The target is transcription elongation factor GreA.

Target sequence: MSADPRKRLEEEIQALEKELREELPRALKTAAALGDLSENADYQAARERQDLVKARLAQLKQRLADLSLINFDKIPRDRISLGSTVLLLDVDKNEEITYKLVTSEDANVGQGLISTTSPIGRSLLNKREGDTVEVRIPSGVRTFEILRFSTMHDPQN

Starting minibinder sequence: MVEEIDEFYEEFLKLVEEYPDDEFLQEMKEDVDDFYENYLLGGEIDYELMYAYQDLIDSFLRR

Computed backbone of the complex, before any changes:
Amino acid sequence: MSADPRKRLEEEIQALEKELREELPRALKTAAALGDLSENADYQAARERQDLVKARLAQLKQRLADLSLINFDKIPRDRISLGSTVLLLDVDKNEEITYKLVTSEDANVGQGLISTTSPIGRSLLNKREGDTVEVRIPSGVRTFEILRFSTMHDPQN
Amino acid sequence: MVEEIDEFYEEFLKLVEEYPDDEFLQEMKEDVDDFYENYLLGGEIDYELMYAYQDLIDSFLRR
């Protein structure tokens, strides 16, 4: 299924595992054969790429584990849900902003990845285009208008 | 049932309302509002920073 986020993650993981298992060991052996390892730019570049690939692989595997807790067929197609990307109007600031709803483990507010359990993220669940969302806070009410969204089922999400 | 960060923010906002023209509190409010917004969006709460804000508030009240 072209819109299946698990399949896309699995494909990326497979490609990186192949690079880590096959291409990078070959690059390291080739560079090592050229002499002094401590001053070998090709060897250092291959090592740096290897470290980057390992870190990215750990990140992707964590995301796959989180998605495996989701029954994909039960994600609604016509309402905001886990994995949805939402364009909002922050009515109080008169600013448009885009968030993607993720699990708490994947949240990264600076990158627009907000938790479904957070006050704002929770308020967006099951809403549709044109809905107004109000979040109560100590100073009053924060108001957002949902301008549009896409779900996990949408290919461009 | 009230979260510690909500109590902090509520107390801070009351102080700002009591001294609406205070320049120090208005500058601090920009930072505290951003801190609270991060919580509303599901970001990790930096409690050491929250306690630092509380110390600044205490210092303000003693002057």
């Amino acid at each position: 299924m072209s819109a299946d986020p698990r399949k896309r993650l699995e494909e990326e993981i497979q490609a990186l595992e192949k690079e880590l298992r096959e291409e990078l060991p070959r690059a390291l052996k080739t560079a090592a054969a050229l002499g002094d390892l401590s001053e070998n730019a090709d060897y250092q570049a291959a090592r740096e790429r290897q470290d980057l690939v390992k870190a990215r692989l750990a990140q992707l595997k964590q995301r796959l584990a989180d998605l495996s807790l989701i029954n994909f067929d039960k994600i609604p197609r016509d309402r905001i849900s886990l994995g949805s990307t939402v364009l909002l109007l922050d009515v109080d600031k008169n600013e448009e902003i885009t968030y993607k709803l993720v699990t708490s483990e994947d949240a990264n507010v600076g990158q627009g990845l907000i938790s479904t359990t957070s006050p704002i993220g929770r308020s967006l669940l099951n809403k549709r285009e044109g809905d107004t969302v109000e979040v109560r806070i100590p100073s009053g009410v924060r108001t957002f208008e949902i301008l549009r969204f896409s779900t996990m089922h949408d290919p461009q999400n | 049932m009230v979260e510690e960060i909500d109590e902090f923010y509520e107390e801070f906002l009351k102080l700002v309302e009591e001294y609406p023209d205070d320049e120090f509190l208005q500058e601090m409010k920009e930072d505290v509002d951003d801190f609270y917004e991060n919580y509303l969006l599901g970001g990790e709460i930096d409690y050491e920073l929250m306690y630092a804000y509380q110390d600044l508030i205490d210092s303000f009240l003693r002057r």

All structures and binding changes here are computed predictions rather than measurements.

## Trial 1

Problem: Would you expect E37V to loosen this binder's hold on the target?

Solution: Yes, the predicted hold is far looser than that of the starting design, our first reference. In binder helix 2, E37 forms a salt bridge with target R142, despite lying near the like-charged target D90. With valine, the model cannot place the binder reliably. Losing the charge pair is a likely cause.

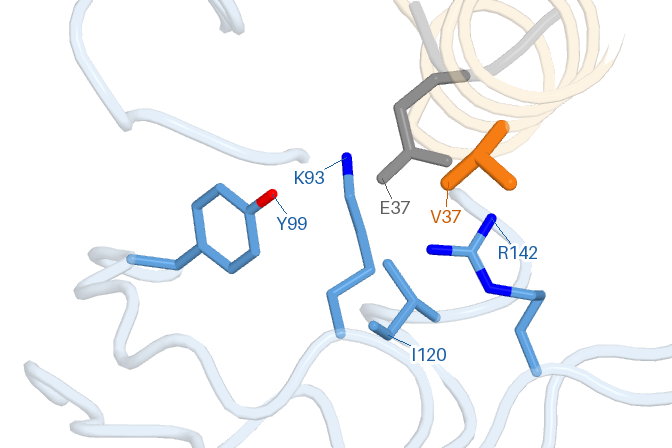
E37V, with the old side chain gray, the new one orange, and target K93, Y99, I120 and R142 blue. These views use one predicted model apiece and draw its polar contacts as dashes; only those that persist from model to model count as bonds in the text.

## Trial 2

Problem: Tell me what Y9L, L13S and G43V together do to affinity for the target.

Solution: They lower predicted affinity. In helix 1, binder Y9 rests on target P138 and binder L13 on target P138 and S139, while the binder's loop residue G43 grazes target V109. Smaller side chains may leave the proline less covered, but the variant's placement is uncertain and no substitution can be blamed alone.

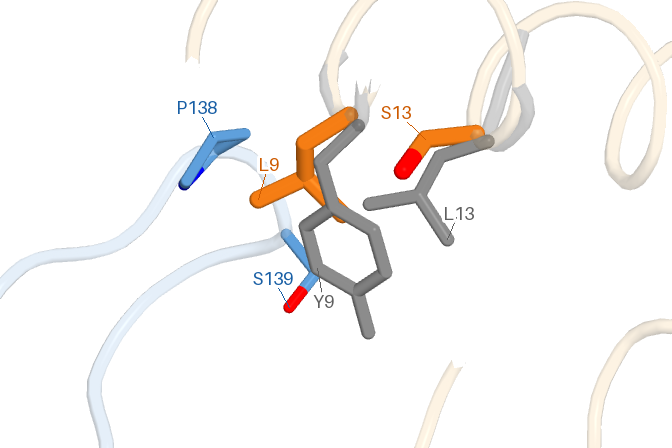
Y9L and L13S overlaid on the reference pose, near target P138 and S139.

## Trial 3

Problem: How is binding affected by Y9H, L13R and N38L?

Solution: Negatively, the model predicts. The binder's Y9 and L13, both against target P138, become more polar, and its N38, a helix 2 residue that skims target V109, becomes nonpolar. A proline ring probably prefers the original hydrophobic neighbours, though no dependable complex emerges to confirm this.

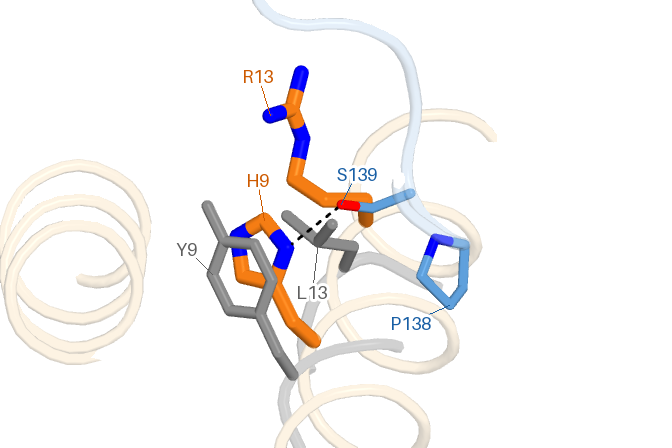
Y9H and L13R beside target P138 and S139.

## Trial 4

Problem: In deciding which designs to keep, should we expect the E10Y, E37W, L41Y variant to bind worse than the reference?

Solution: Yes, it is predicted to bind far worse. Binder E10 in helix 1 only brushes target P138, but binder L41 in helix 2 nestles among target Y99, V109, I114 and I120. E37W removes the charge that pairs with target R142, and the new rings may crowd the interface. Their actual contacts are unresolved.

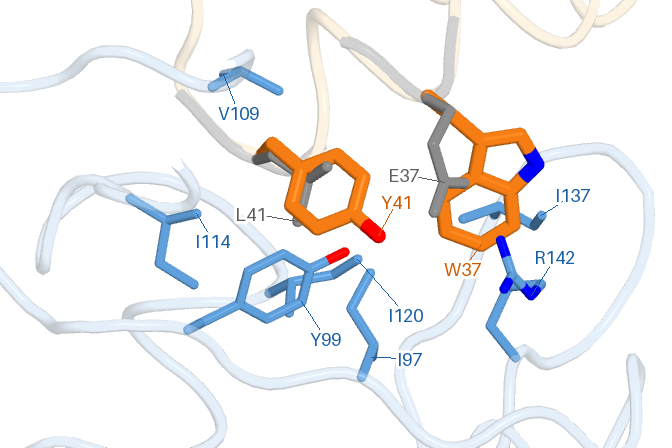
L41Y and E37W overlaid on the reference pose, with target residues including Y99, V109, I114, I120 and R142.

## Trial 5

Problem: Rate Y9L, E10M and N38M as a combined modification to binding.

Solution: Harmful, most likely, according to the prediction. Methionines replace two binder residues with only glancing contacts, and leucine replaces the ring lying on target P138. The variant has no trustworthy docking arrangement. Y9L recurs from trial 2, suggesting that the aromatic face matters, although other substitutions accompany it both times.

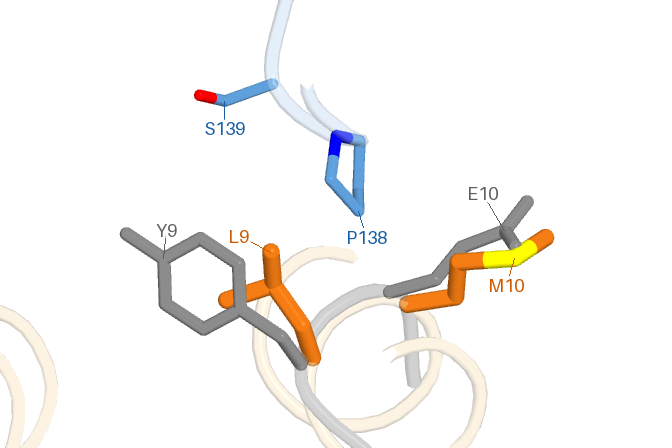
Y9L and E10M superimposed on the reference pose, near target P138 and S139.

## Trial 6

Problem: Is the combination of E10I, L40K and G43V expected to be affinity-enhancing or affinity-reducing?

Solution: It is expected to be strongly reducing. Binder E10 and G43 are peripheral, whereas L40 in helix 2 sits against target P119, I120 and I137, with backbone hydrogen bonds to target S118 and I120. Burying a lysine charge there is plausibly the main cost, but it is not tested alone and the new contacts are unknown.

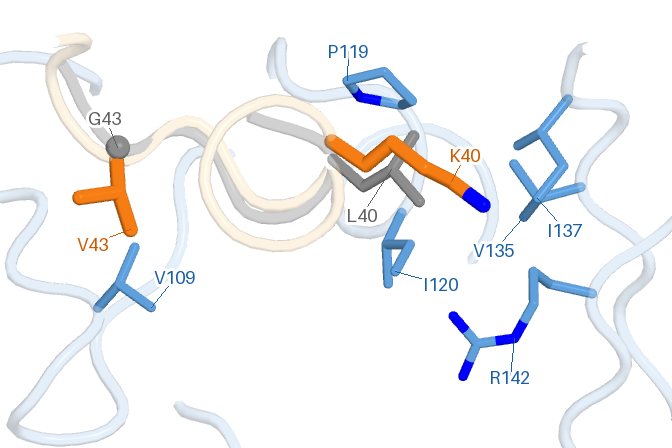
L40K and G43V overlaid on the reference pose, with target residues including V109, P119, I120 and I137.

## Trial 7

Problem: Would you expect Y9R, N38D and Y39V to loosen the binder's hold?

Solution: Yes, the modelled hold loosens greatly. The binder loses two rings that lie on target prolines, Y9 on P138 and helix 2's Y39 on P119, and gains a charge at position 38, near nonpolar target V109. Any of these could contribute, and the model settles on no clear binding geometry.

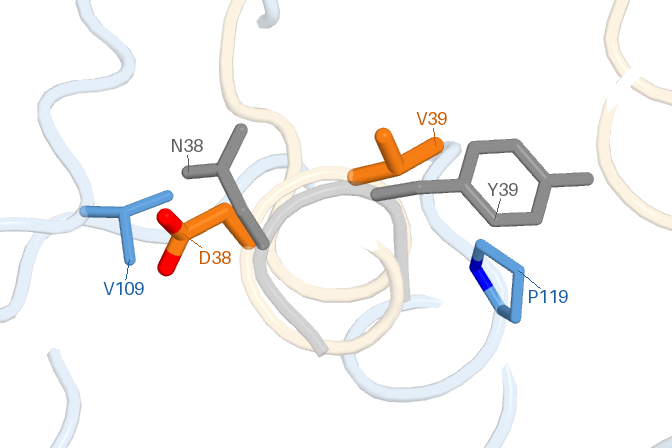
Y39V and N38D superimposed on the reference pose, near target V109 and P119.

## Trial 8

Problem: Tell me what V2E does to affinity for the target.

Solution: It raises predicted affinity. Binder V2, at the start of helix 1, has no lasting contact, whereas glutamate lightly touches target T117 and R122. Its greater reach and its attraction to the positive arginine probably explain the gain. The V2E design becomes the reference.

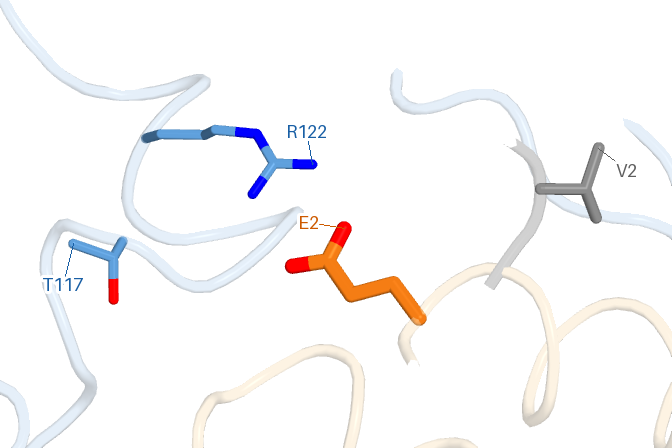
V2E near target T117 and R122, with the old binder laid onto the new pose.

## Trial 9

Problem: How is binding affected by Y39F, Y47F and Y51A?

Solution: Positively, in the prediction. Binder F39 lacks tyrosine's hydroxyl but keeps a ring against target P119. Binder positions 47 and 51, in helix 3, make no consistent target contact before or after, so the contacts do not explain the gain. All three substitutions join V2E in the new reference.

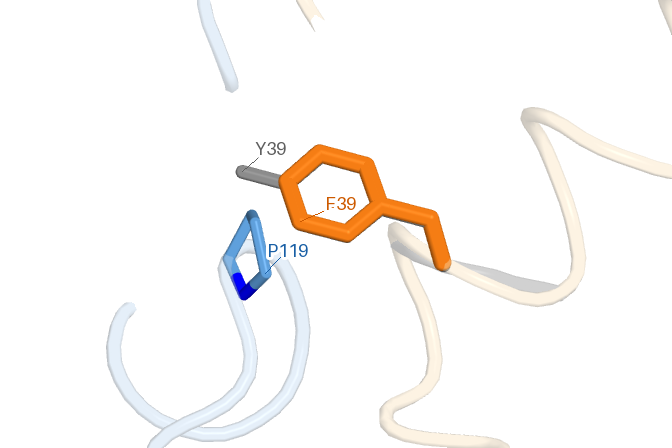
Y39F beside target P119, with the old binder laid onto the new pose.

## Trial 10

Problem: As we choose what to keep, should the L41Y variant bind worse than the reference?

Solution: Yes, its computed binding is worse. Tyrosine still meets target Y99, V109, I114 and I120, but its backbone no longer hydrogen-bonds to that of target S115. Neighbouring binder L40 also loses its packing against target I120. The bulkier ring seems to unseat this part of helix 2, and the reference keeps leucine.

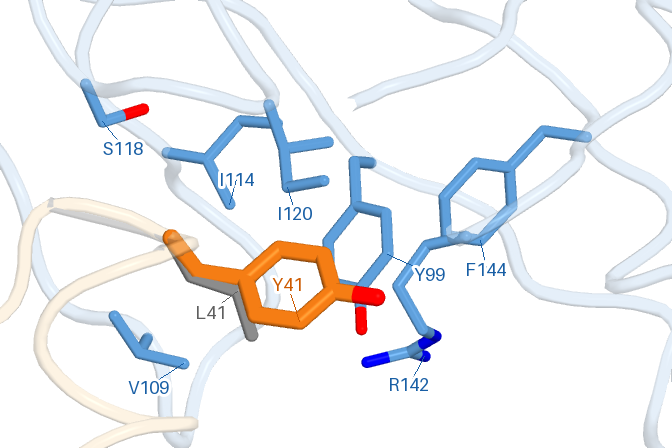
L41Y among target residues including Y99, V109, I114 and I120.

## Trial 11

Problem: Rate D6R, Y36E and F39M as a combined modification to binding.

Solution: Very harmful, most likely, as modelled. In this reference, D6 of binder helix 1 lies against target P138; arginine gives up that contact. In helix 2, binder E36 keeps tyrosine's contacts with target I137 and P138, and adds packing and hydrogen bonds to target S139. Binder M39 shifts from target P119 to P138.

Elsewhere, binder L40 gains contact with target V135 and F144, but binder E10 and L13 lose their packing on P138, and the salt bridge that binder E2 by now makes with target R122 breaks. The binder appears to shift, with the new contacts failing to repay those lost.

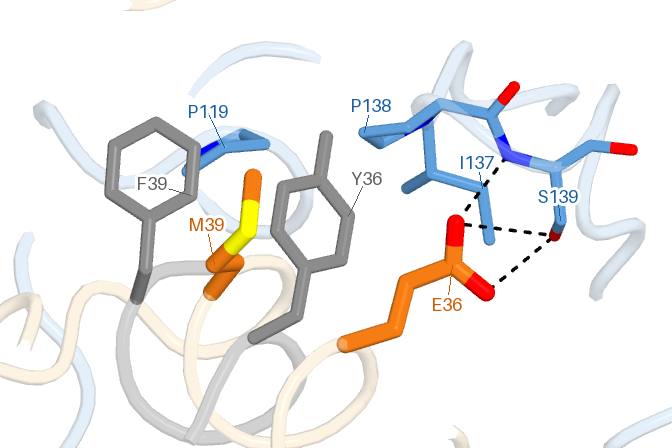
Y36E and F39M with target P119, I137, P138 and S139.

## Trial 12

Problem: Is the combination of F39Y, A52E and L56V expected to enhance or reduce affinity?

Solution: It is expected to enhance it. Binder position 39 returns to tyrosine and still rests on target P119. Positions 52 and 56, in binder helix 3, engage the target steadily in neither design, leaving the cause unclear. This variant becomes the reference, retaining V2E, Y47F and Y51A as well.

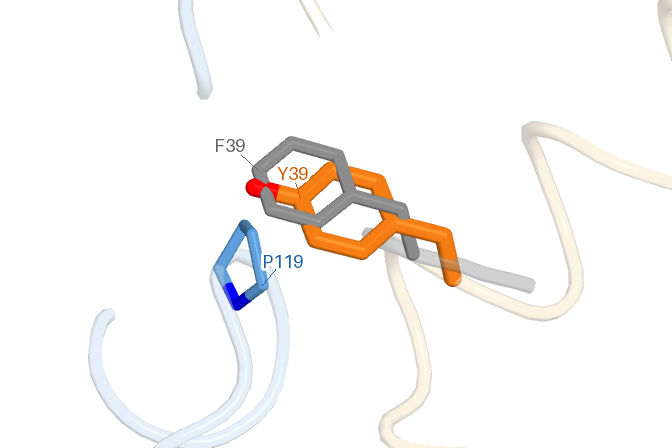
F39Y beside target P119.

## Trial 13

Problem: Would you expect M1L, D55R and V56I to loosen the binder's hold?

Solution: No, the predicted hold is about the same. The binder's first residue and these two helix 3 positions lack persistent target contacts before and after, which may be why even a charge reversal is tolerated. The reference stays.

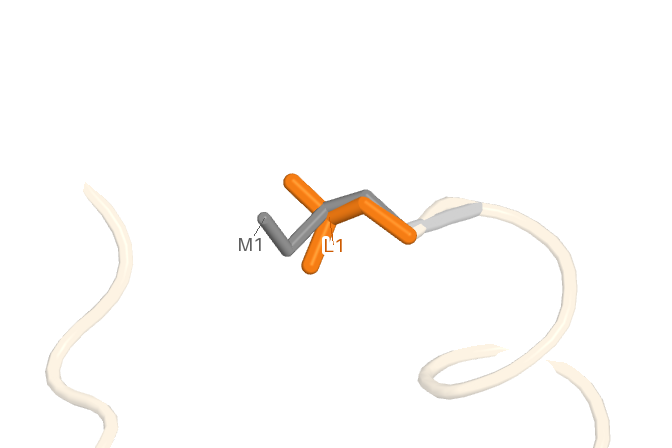
M1L, with no target residue close enough to be drawn.

## Trial 14

Problem: Tell me what Y39F alone does to affinity.

Solution: It leaves predicted affinity essentially unchanged, and the reference keeps Y39. Either ring covers target P119, so the hydroxyl appears dispensable. This hints that the gains in trials 9 and 12 come from the helix 3 substitutions, without showing which ones or how.

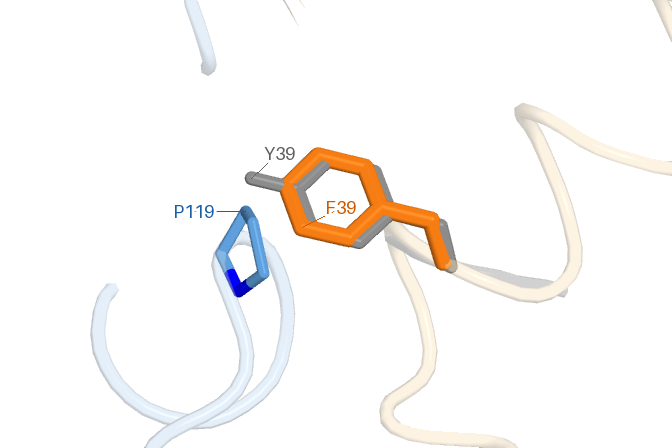
Y39F next to target P119.

## Trial 15

Problem: How is binding affected by D6N?

Solution: It isn't, really, in the model. Binder D6 sits against target P138, while the similarly sized, neutral asparagine only grazes it. Neither the negative charge nor the closer contact seems essential. The substitution is not carried forward.

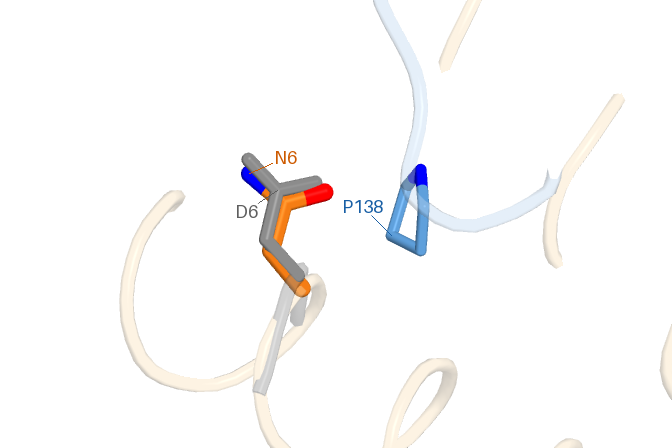
D6N beside target P138.

## Trial 16

Problem: For our choice of designs, should the D6N, F8M, Y39F variant bind worse than the reference?

Solution: No, it is predicted to bind about as well. Binder N6 again brushes target P138, and binder F39 stays on target P119. Position 8 in binder helix 1 has no regular target partner as either residue. Two individually neutral substitutions thus appear tolerable alongside F8M, and the reference is unchanged.

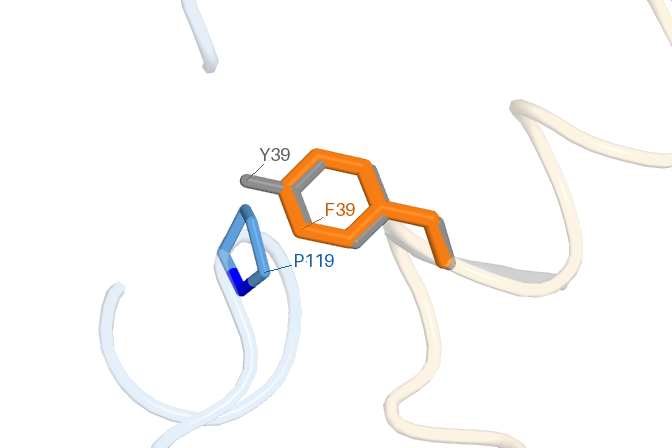
Y39F with target P119.

## Trial 17

Problem: Rate D6M, L40M and G43N as a combined modification to binding.

Solution: Very harmful, most likely, by the model's estimate. Binder D6, against target P138, becomes longer and nonpolar. Flexible methionine may fit target P119, I120 and I137 less snugly than the binder's branched L40, and losing glycine may strain the binder loop near target V109. With no reliable structure of this complex, these explanations remain open.

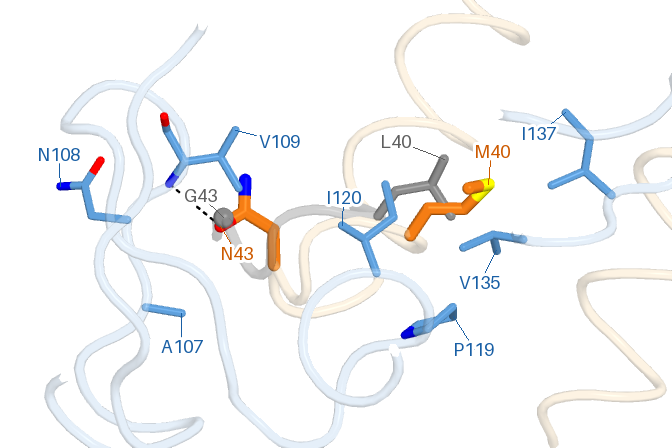
L40M and G43N with target residues including V109, P119, I120 and I137.

## The final design

The best design is the reference from trial 12, predicted to bind far better than the start, with a confidently modelled interface. It carries V2E, Y47F, Y51A, A52E and L56V.

Final sequence: MEEEIDEFYEEFLKLVEEYPDDEFLQEMKEDVDDFYENYLLGGEIDFELMAEYQDVIDSFLRR

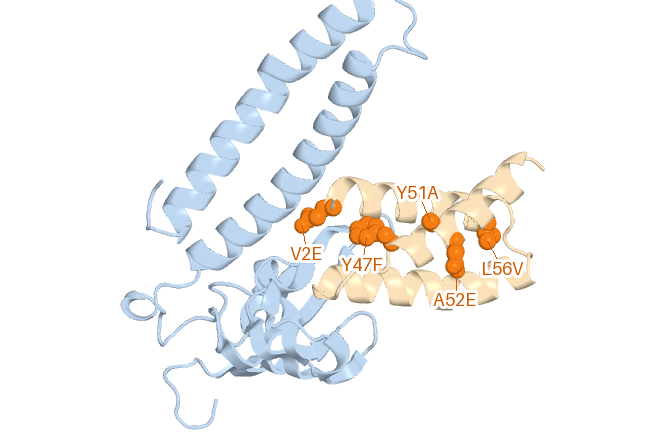
The final complex, with the target pale blue, the binder pale orange, and side chains that differ from the start as orange spheres.

## What GreA wants from a binder

The predictions favor leucines at binder positions 40 and 41, filling the hydrophobic surface around target I120 while preserving backbone hydrogen bonds to target S115, S118 and I120. Around them, they favor aromatic or nonpolar cover for the target's prolines: binder Y9, L13 and Y36 on P138, and either tyrosine or phenylalanine at binder position 39 on P119. The evidence for positions 9, 13, 36 and 40 is less direct, since they change only in combinations.

Glutamate is favored at binder positions 2 and 37, which in the final complex form salt bridges with target R122 and R142, respectively. Binder position 6 accepts aspartate or asparagine, and helix 3 tolerates varied substitutions. The predictions argue against removing the charge of binder E37 or enlarging L41 to tyrosine and, more tentatively, against replacing L40 or stripping away the rings that cover the target's prolines.